Reading a Binder Interface on an NADPH-Dependent FMN Reductase

The surface covered here is a mixed patch on an NADPH-dependent FMN reductase from Micrococcales. Loops rich in proline and alanine lie beside a strand with exposed aromatic and greasy side chains, and several helices border them, carrying acids, a tyrosine and more greasy residues. The binder is a 94-residue helical miniprotein. Every structure and every outcome below is computed, not measured, so whether any of these designs really binds is unknown.

Target sequence: MARIAAISSSPSSTSRTDAVLGTVTDSLTRTGHSISPIVLRDLPADALLRADTNDADVAHAVQTLTSSDAVIVTTPVYKASFGGLLKVFLDLPQYALQGKAVLPLATGGTPAHVLVVDYALRPVLSSLGATHITPGWFVLSQHVAIDADGAVTVDDASGAPLREVTDGFAQAIARLDPVVRQHVAVA

Starting binder sequence: GEKEVEEILEKLINLDEKEFEKELKKIKKEFPDDAVEIFKAFIIKLLKKIKKNKYKDDFSSHLFRLLQILARFWVKNYPDSSEELAILLIKADQ

Predicted structure:
């Protein structure tokens, strides 16, 4: 069991990006992992923009991130890149991703934005010390449906790859487990 | 020529994911001066076909996977050209 920080960076509370995050976190919870959500839209916007790490809500979100074993980063595509709300938050901690498994996920309306994960977002995650950024997935928004009751359906065109990258992330978490690493070092 | 490039592109589009990854490495190794232009042409072809096929059928799903594999391959193997790829993707979508 690992403590996983799940960063929700969509500014909208009913977003396809959050729907994708939910399918991934539900899968990880079923396999015994603990999910700690970090919902950026719920943080005080003025504190975020001023980089006020003394604000109680901002400090708590940063502590949740730094104390986690692994991190899921989700973002909608804005202007061919990741969202500004995510960047504002990621600007706050130093080296918060060192030694952690990191799963980057994005949603967008056109295949033209497939580079957002590996070209736009990965360098930012690397600057936070992430050395175990597992393969992510760019999900076409057309593959995600949310009905009036909030039920999420993900077309298998993205559903199958999402399961694949989620499994790879879980494997990376297991390889970083201090108990597993300790057994290998002693043996 | 253009005819030979088109034959390469038609081969690529029909490969499964593992064969596709191997073929990308082979093209890079065997045609180092032409590889980037081949990959650009393939990306344009993929985007046109994905758009034409409505994003949800099995063939579009296959093409979308190849596109993400190629994008990942490009960023790893041609990091200094990744901005060029980003611009190509945006322009080809227009």
């Amino acid at each position: 069991m690992a403590r996983i920080a799940a960063i929700s960076s969509s500014p909208s509370s009913t977003s396809r990006t959050d729907a994708v995050l939910g399918t991934v976190t539900d899968s990880l919870t079923r396999t015994g992992h603990s999910i700690s959500p970090i919902v950026l839209r719920d943080l005080p916007a003025d504190a975020l923009l001023r980089a006020d790490t003394n604000d109680a809500d901002v400090a708590h979100a940063v502590q949740t991130l730094t104390s986690s074993d692994a991190v899921i980063v989700t973002t909608p595509v804005y202007k061919a890149s990741f969202g500004g709300l995510l960047k504002v938050f990621l600007d706050l901690p130093q080296y918060a991703l060192q030694g952690k498994a990191v799963l980057p996920l994005a949603t967008g309306g056109t295949p033209a934005h497939v580079l957002v994960v590996d070209y736009a977002l990965r360098p930012v995650l690397s600057s936070l010390g992430a050395t175990h950024i597992t393969p992510g997935w760019f999900v076409l928004s057309q593959h995600v449906a949310i009905d009036a009751d909030g039920a999420v359906t993900v077309d298998d065109a993205s559903g199958a790859p999402l399961r694949e990258v989620t499994d790879g992330f879980a494997q990376a978490i297991a390889r970083l487990d201090p108990v597993v690493r300790q057994h290998v070092a002693v043996a | 020529g253009e005819k030979e490039v088109e034959e390469i592109l038609e081969k690529l589009i029909n490969l499964d994911e593992k064969e596709f990854e191997k073929e990308l490495k082979k093209i890079k190794k065997e045609f180092p001066d032409d590889a980037v232009e081949i990959f650009k042409a393939f990306i344009i072809k993929l985007l046109k076909k994905i758009k034409k096929n409505k994003y949800k059928d099995d063939f579009s799903s296959h093409l979308f996977r190849l596109l993400q594999i190629l994008a990942r391959f490009w960023v790893k193997n041609y990091p200094d050209s990744s901005e060029e790829l980003a611009i190509l993707l945006i322009k080809a979508d227009q």

In the starting model, binder helix 4 does most of the work. Its Phe64 and Gln68 lie over target Trp137 and Phe138, while Arg65 and Arg72 pair with target Glu164 and Asp118. Binder helix 5 adds Leu85, Leu89 and Asp93 near target Leu115, Ala112 and Thr110. Each step tests one or more mutations on the incumbent, the best design so far.

1. What happens when a loop lysine of the binder becomes a shorter, neutral asparagine, K56N? The mutation is predicted to strengthen binding, and it becomes the incumbent. Lys56 has no lasting contact with the target, whereas Asn56 just reaches target Gln142 and His143. Nearby, binder Leu47 also gains packing on target Ala112. A small polar side chain probably suits this polar edge better than a long charged one.

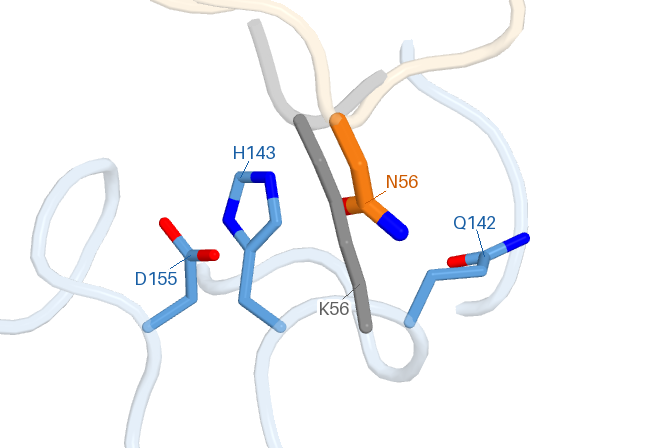
Close-up of K56N with target Gln142, His143 and Asp155; the old side chain is gray, the new one orange and the target's residues blue. Each close-up shows one of several predicted models, with close polar atoms joined by dashes; the text goes by what most predictions agree on, which may be fewer bonds.

2. Can three contact positions on helices 4 and 5 take new side chains together, Q68V + R72F + L89Y? The set is predicted to weaken binding severely, so the K56N design stays the incumbent. Before the change, Gln68 packs on target Val114, Trp137 and Phe138 and hydrogen-bonds to the backbone of Phe138; Arg72 forms a salt bridge with Asp118; Leu89 packs on Ala112 and Leu115. Afterwards the model finds no reliable placement for the binder, so the contacts cannot show which mutation does the damage.

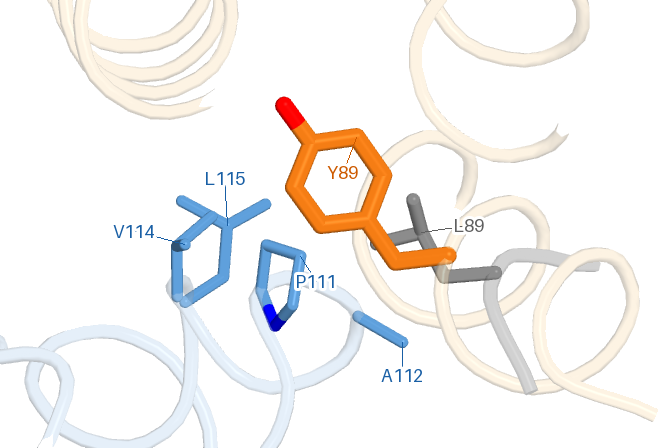
Close-up of L89Y with target Pro111, Ala112, Val114 and Leu115.

3. Does the acid near the end of helix 5 matter, if D93G removes its side chain? It appears so: the mutation is predicted to be very harmful, and the incumbent is unchanged. Asp93 hydrogen-bonds to target Thr110 and packs on Thr110 and Ala112, but Gly93 hardly meets either. Phe64 and Leu89 of the binder gain packing on target Val114, yet this does not make up the loss. The likely reason is the missing polar partner for Thr110.

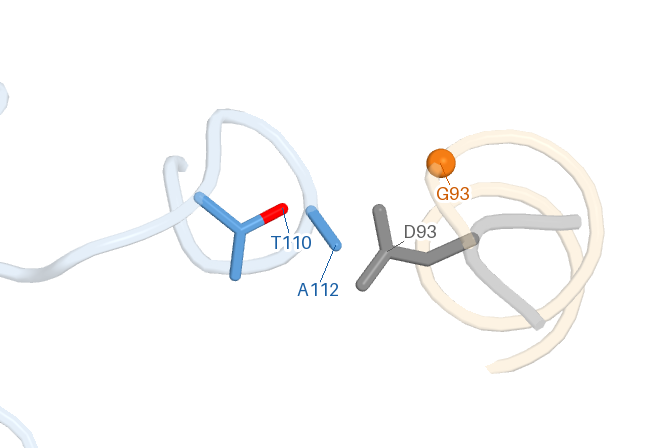
Close-up of D93G with target Thr110 and Ala112.

4. How does the binder respond to a proline in helix 4 and two changes in helix 5, R65P + E83A + D93Y? Together they are predicted to bind far more weakly, and the incumbent holds. Arg65 packs on target Trp137 and Pro161 and pairs with Glu164; Pro65 keeps only the Trp137 contact. Tyr93 packs on Thr110, Pro111 and Ala112 but loses the hydrogen bond to Thr110. Position 83 only grazes Tyr119 either way. Losing the charge pair with Glu164 probably hurts, though the three mutations are not separated.

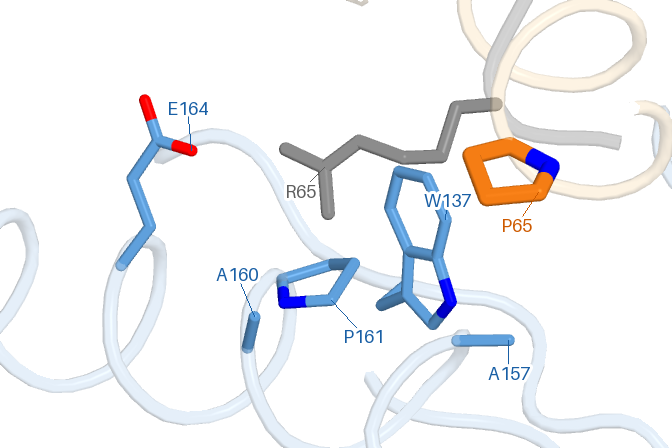
Close-up of R65P with target Trp137, Ala157, Ala160, Pro161 and Glu164.

5. What if Gln68, in the middle of helix 4, gains a negative charge while keeping nearly the same size, Q68E? This single mutation is predicted to weaken binding drastically, leaving the incumbent in place. The glutamine packs on target Val114, Trp137 and Phe138 and its side chain hydrogen-bonds to the backbone of Phe138. With Glu68 the model gives no dependable arrangement to compare. A plausible reason is that a charge is costly among these largely greasy neighbors.

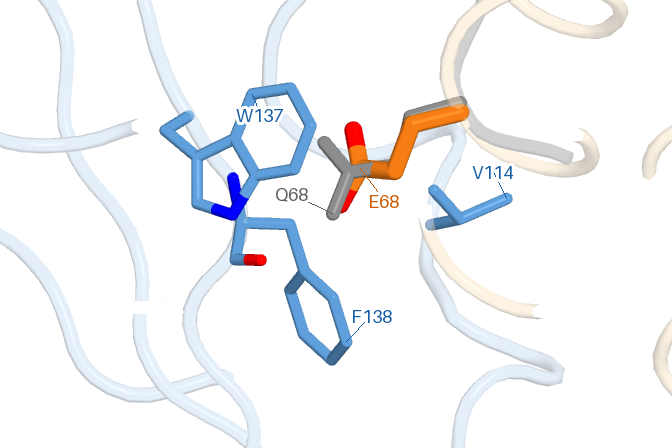
Close-up of Q68E with target Val114, Trp137 and Phe138.

6. Can a greasy side chain of similar length stand in for that glutamine, alongside two other changes, in S61N + Q68M + D93I? The combination is predicted to be highly detrimental to binding, and the incumbent remains. Met68 still packs on target Val114, Trp137 and Phe138 but lacks the hydrogen bond to Phe138. Asn61 keeps the packing on Ala157 and adds a hydrogen bond to His143. Ile93 packs on Ala112 but no longer bonds to Thr110. The two lost polar contacts may explain the drop, but their shares are unknown.

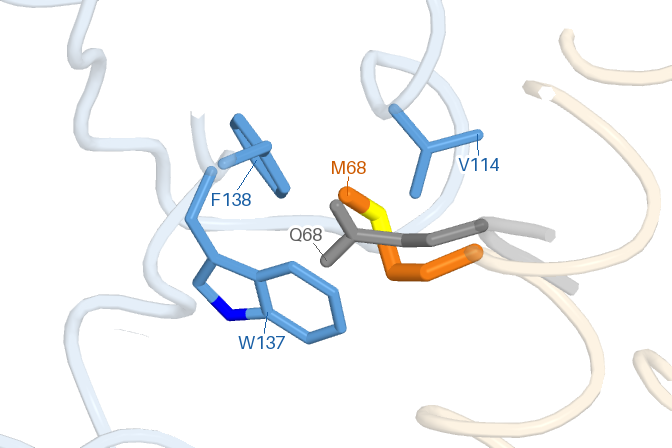
Close-up of Q68M with target Val114, Trp137 and Phe138.

7. What do three changes spread over helix 3, the loop and helix 5 do together, K40A + Y55P + A86T? As a set they are predicted to bind more tightly, and this design becomes the incumbent. Position 40 has no lasting target contact before or after. Tyr55 packs on target Pro111, Leu140 and Gln142; Pro55 keeps only Gln142, along with the hydrogen bond from its own backbone to His143. Thr86 touches Tyr119 more lightly than Ala86 does. Elsewhere, Asn56 gains packing on Asp155 and the backbone of Glu83 bonds to Tyr119. The contacts do not show which mutation helps.

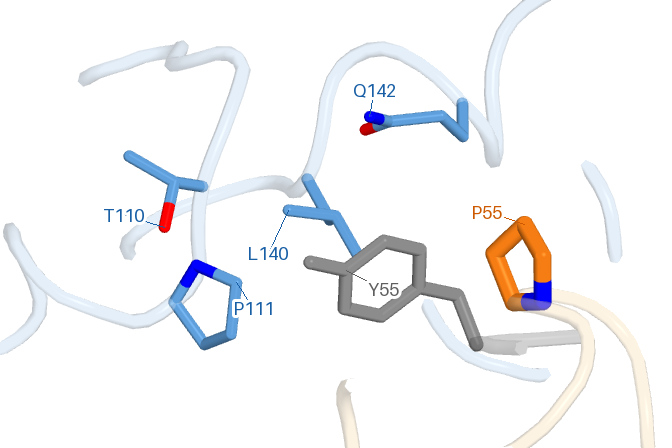
Close-up of Y55P with target Thr110, Pro111, Leu140 and Gln142.

8. Does the shape of a greasy residue at the rim of helix 5 matter, in I90L? Hardly: the mutation is predicted to be harmless, with binding about the same, so the incumbent is kept. Ile90 only skims target Ala80, while Leu90 packs on it. The two side chains are equally greasy and equal in size, which may be why so little changes.

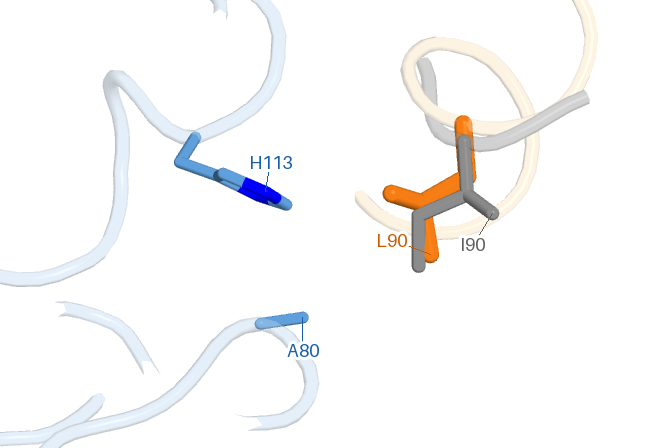
Close-up of I90L with target Ala80 and His113.

9. Can helix 4 keep its positive charge as lysine while helix 5 swaps two leucines for ring-bearing residues, R72K + L85H + L89F? The trio is predicted to weaken binding by a wide margin, and the incumbent stands. Lys72 retains both the salt bridge with target Asp118 and the hydrogen bond to the backbone of Gly136. His85, however, loses the packing that Leu85 has on Leu115, and Phe89 keeps Leu115 but gives up Ala112. The lost greasy contact at position 85 is a likely contributor, not a proven cause.

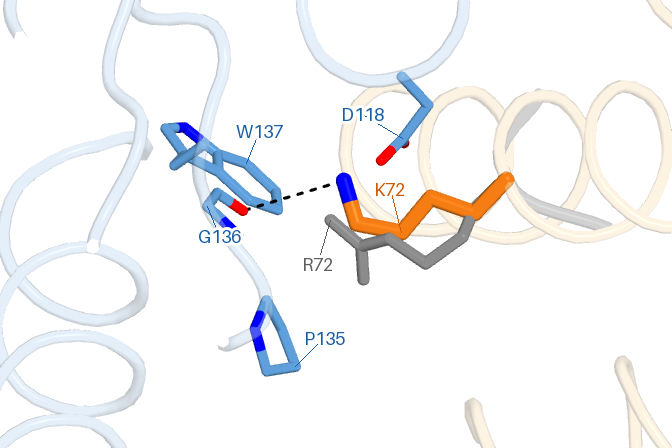
Close-up of R72K with target Asp118, Pro135, Gly136 and Trp137.

10. Is a small polar residue needed at position 61 of helix 4, or will valine do, S61V? Valine will do: predicted binding is essentially unchanged, and the incumbent stays. Ser61 packs on target Ala157, and so does Val61. The neighbor is itself small and greasy, so it probably tolerates either side chain.

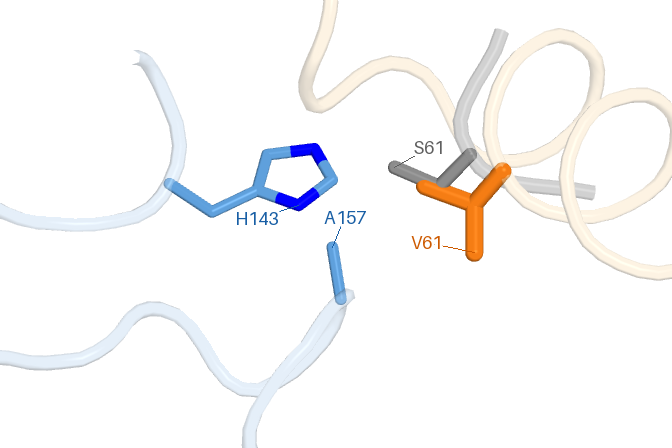
Close-up of S61V with target His143 and Ala157.

11. What follows when the charged Q68E returns with two changes in helix 5, Q68E + L85I + L89H? Binding is again predicted to be far weaker, and the incumbent is untouched. In the incumbent, Leu85 packs on target Leu115 and Leu89 on Ala112 and Leu115, while Gln68 holds Phe138. The altered design has no trustworthy placement, so its new contacts cannot be read. Q68E is severely harmful alone, which makes it a probable contributor; the other two remain unresolved.

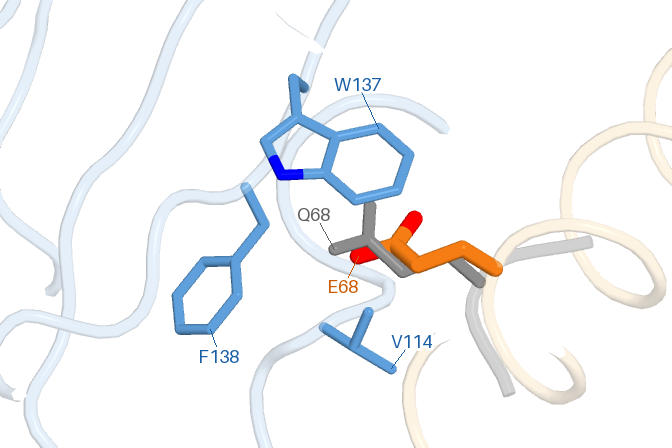
Close-up of Q68E, made here with L85I and L89H, with target Val114, Trp137 and Phe138.

12. Can a residue that does not touch the target still matter, as in S60T on helix 4? The mutation is predicted to be harmful, plainly but not drastically, and the incumbent is retained. Neither Ser60 nor Thr60 has a lasting target contact. Leu67 of the binder gains packing on target Pro111, while the backbone of Pro55 loses its hydrogen bond to His143. These modest shifts do not clearly explain the result.

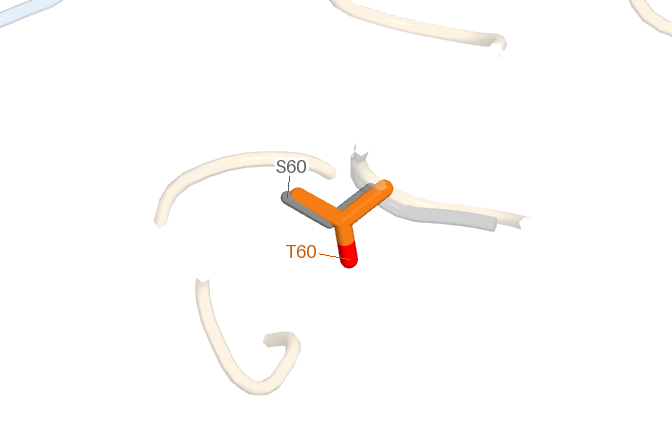
Close-up of S60T, with no target residue close enough to be drawn.

13. Would a large aromatic in the loop help when helix 4 also changes, P55W + L67I + Q68G? The set is predicted to bind much more weakly, and the incumbent survives. Trp55 packs on target Pro111, Leu140 and Gln142, and Ile67 still packs on Val114. Gly68, though, only brushes Trp137, and Arg72 loses its salt bridge with Asp118. Glycine has no side chain to replace what Gln68 provides, a likely part of the loss.

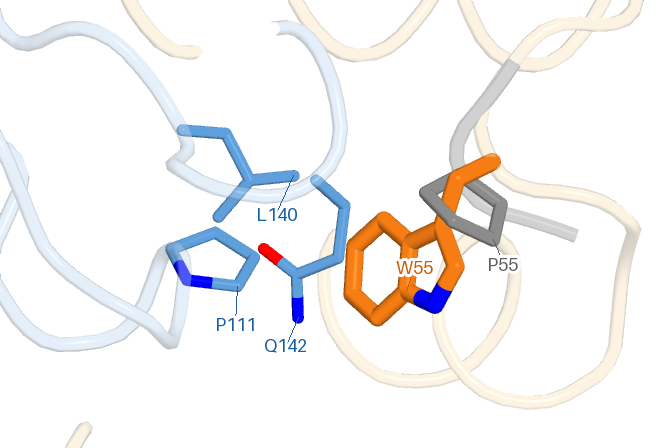
Close-up of P55W with target Pro111, Leu140 and Gln142.

14. How far can the middle of helix 4 be remodeled, with L67P + Q68V + A71G? Not this far: the three mutations are predicted to be strongly harmful, and the incumbent persists. Leu67 and Ala71 both pack on target Val114; Pro67 scarcely reaches it, and Gly71 only grazes Leu115. Val68 keeps Val114 and Trp137 but loses Phe138, both the packing and the hydrogen bond. The shrunken greasy contact is a reasonable explanation, shared among all three.

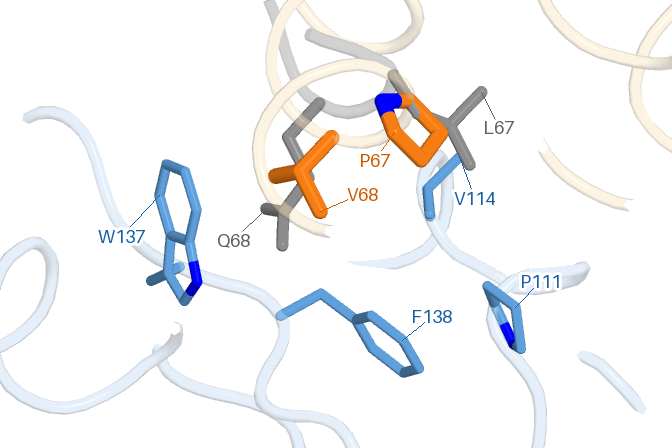
Close-up of Q68V and L67P with target Pro111, Val114, Trp137 and Phe138.

15. Can a small polar side chain without a charge replace the acid at position 93, D93T? The mutation is predicted to weaken binding greatly, so the incumbent does not change. Asp93 hydrogen-bonds to target Thr110 and packs on Thr110 and Ala112; Thr93 keeps only Ala112. Being polar is apparently not enough here, and the acid's bond to Thr110 seems to be what is missed.

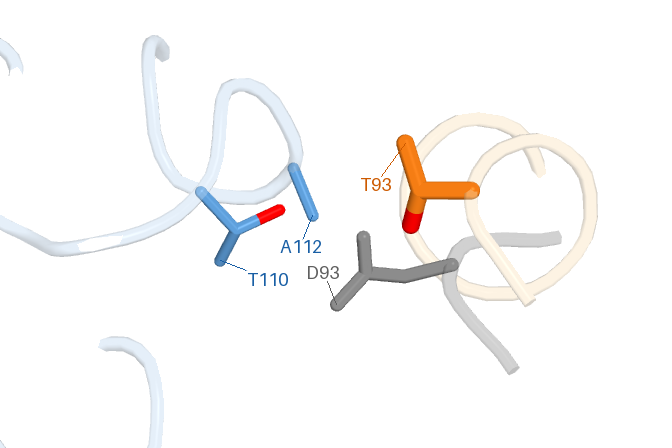
Close-up of D93T with target Thr110 and Ala112.

16. Does adding bulk along helix 5 help, with E83I + L89F + D93Y? The combination is predicted to be badly harmful, and the incumbent carries on. Phe89 packs on target Ala112, Leu115 and also Val114, and Tyr93 packs on Pro111 and Ala112. Yet Tyr93 lacks the bond to Thr110, and Ile83 lacks the backbone hydrogen bond that Glu83 makes to Tyr119. More aromatic contact does not appear to pay for lost polar contact, although the mutations are not separated.

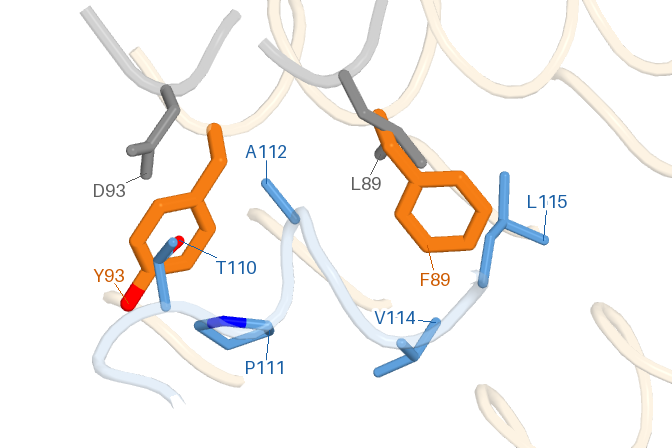
Close-up of L89F and D93Y with target Thr110, Pro111, Ala112, Val114 and Leu115.

17. What comes of trimming two greasy residues and placing a proline in helix 5, I50V + W74F + E83P? Together they are predicted to strengthen binding, and this design takes over as the incumbent. Val50 packs on target Pro111 as Ile50 does, and position 74 has no lasting contact either way. Pro83 packs on Tyr119 in place of Glu83's backbone hydrogen bond. Nearby, Lys51 gains Pro111 and Val75 gains Leu115, while binder Glu17 no longer sits near the like-charged Glu164. Credit cannot be assigned to any one mutation.

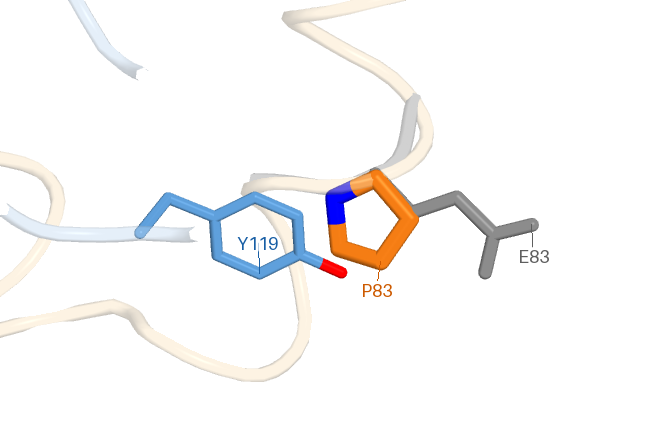
Close-up of E83P with target Tyr119.

18. Can two lysines enter helix 4 while position 83 becomes alanine, L67K + R72K + P83A? The set is predicted to weaken binding heavily, and the incumbent is kept. Lys67 packs on target Pro111 and Val114 and hydrogen-bonds to the backbone of Pro111. Lys72, however, only skims Asp118, losing Arg72's salt bridge and its bond to the Gly136 backbone. Ala83 still packs on Tyr119 and adds a backbone hydrogen bond to it. The lost charge pair is the clearest deficit, but not an isolated cause.

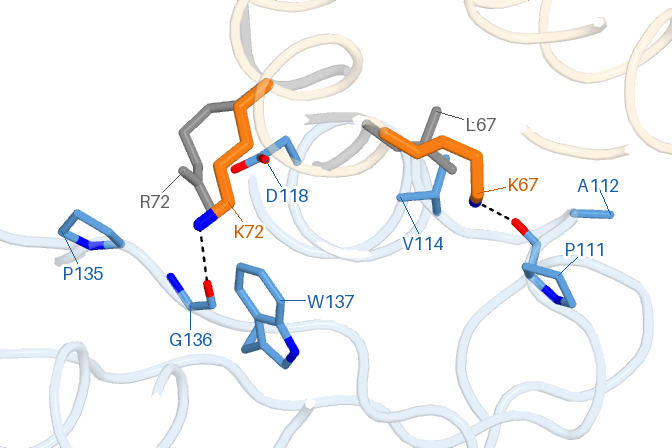
Close-up of R72K and L67K with target Pro111, Ala112, Val114, Asp118, Pro135, Gly136 and Trp137.

The best design overall is the one from step 17, carrying K56N, K40A, Y55P, A86T, I50V, W74F and E83P. It is predicted to bind far more tightly than the start.

Final binder sequence: GEKEVEEILEKLINLDEKEFEKELKKIKKEFPDDAVEIFAAFIIKLLKKVKKNKPNDDFSSHLFRLLQILARFFVKNYPDSSPELTILLIKADQ

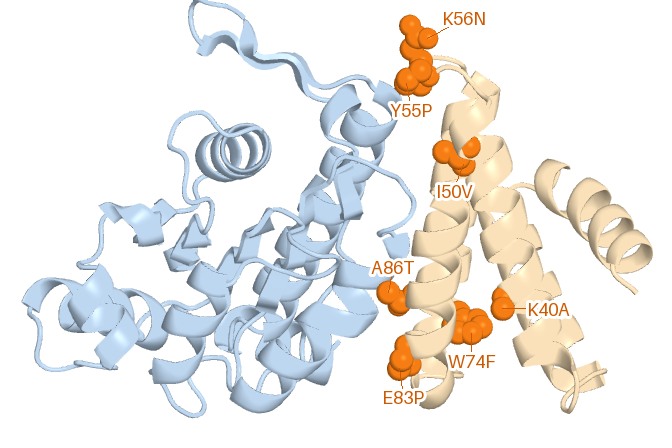
The whole final complex, with the target pale blue, the binder pale orange and the side chains that differ from the start as orange spheres.

What does this target want from a binder? The predictions most clearly favor two polar residues. At position 93 they favor aspartate, which bonds to target Thr110: glycine and threonine each fail alone, and tyrosine and isoleucine appear only in failing sets. At position 68 they favor glutamine, neutral and able both to pack on Val114, Trp137 and Phe138 and to bond to the Phe138 backbone. Glutamate fails alone; valine, methionine and glycine fail in company.

Around these, the predictions favor keeping arginine at 65 to face Glu164 and at 72 to face Asp118, and leucine at 67, 85 and 89 to cover Val114, Leu115 and Ala112. That advice is less certain, because every replacement there is tested alongside others. Phe64 lies over the strand throughout and is never mutated, so its importance is inferred from contacts alone.

The edges are more forgiving. Position 61 accepts serine or valine, and position 90 isoleucine or leucine. Asparagine is favored over lysine at 56, while proline at 55 and at 83 is favored only as part of a set. Position 60 is a caution that a residue without target contact can still matter.

What the predictions advise against is a charge at position 68, the loss of the acid at 93, and trading polar bonds for extra bulk.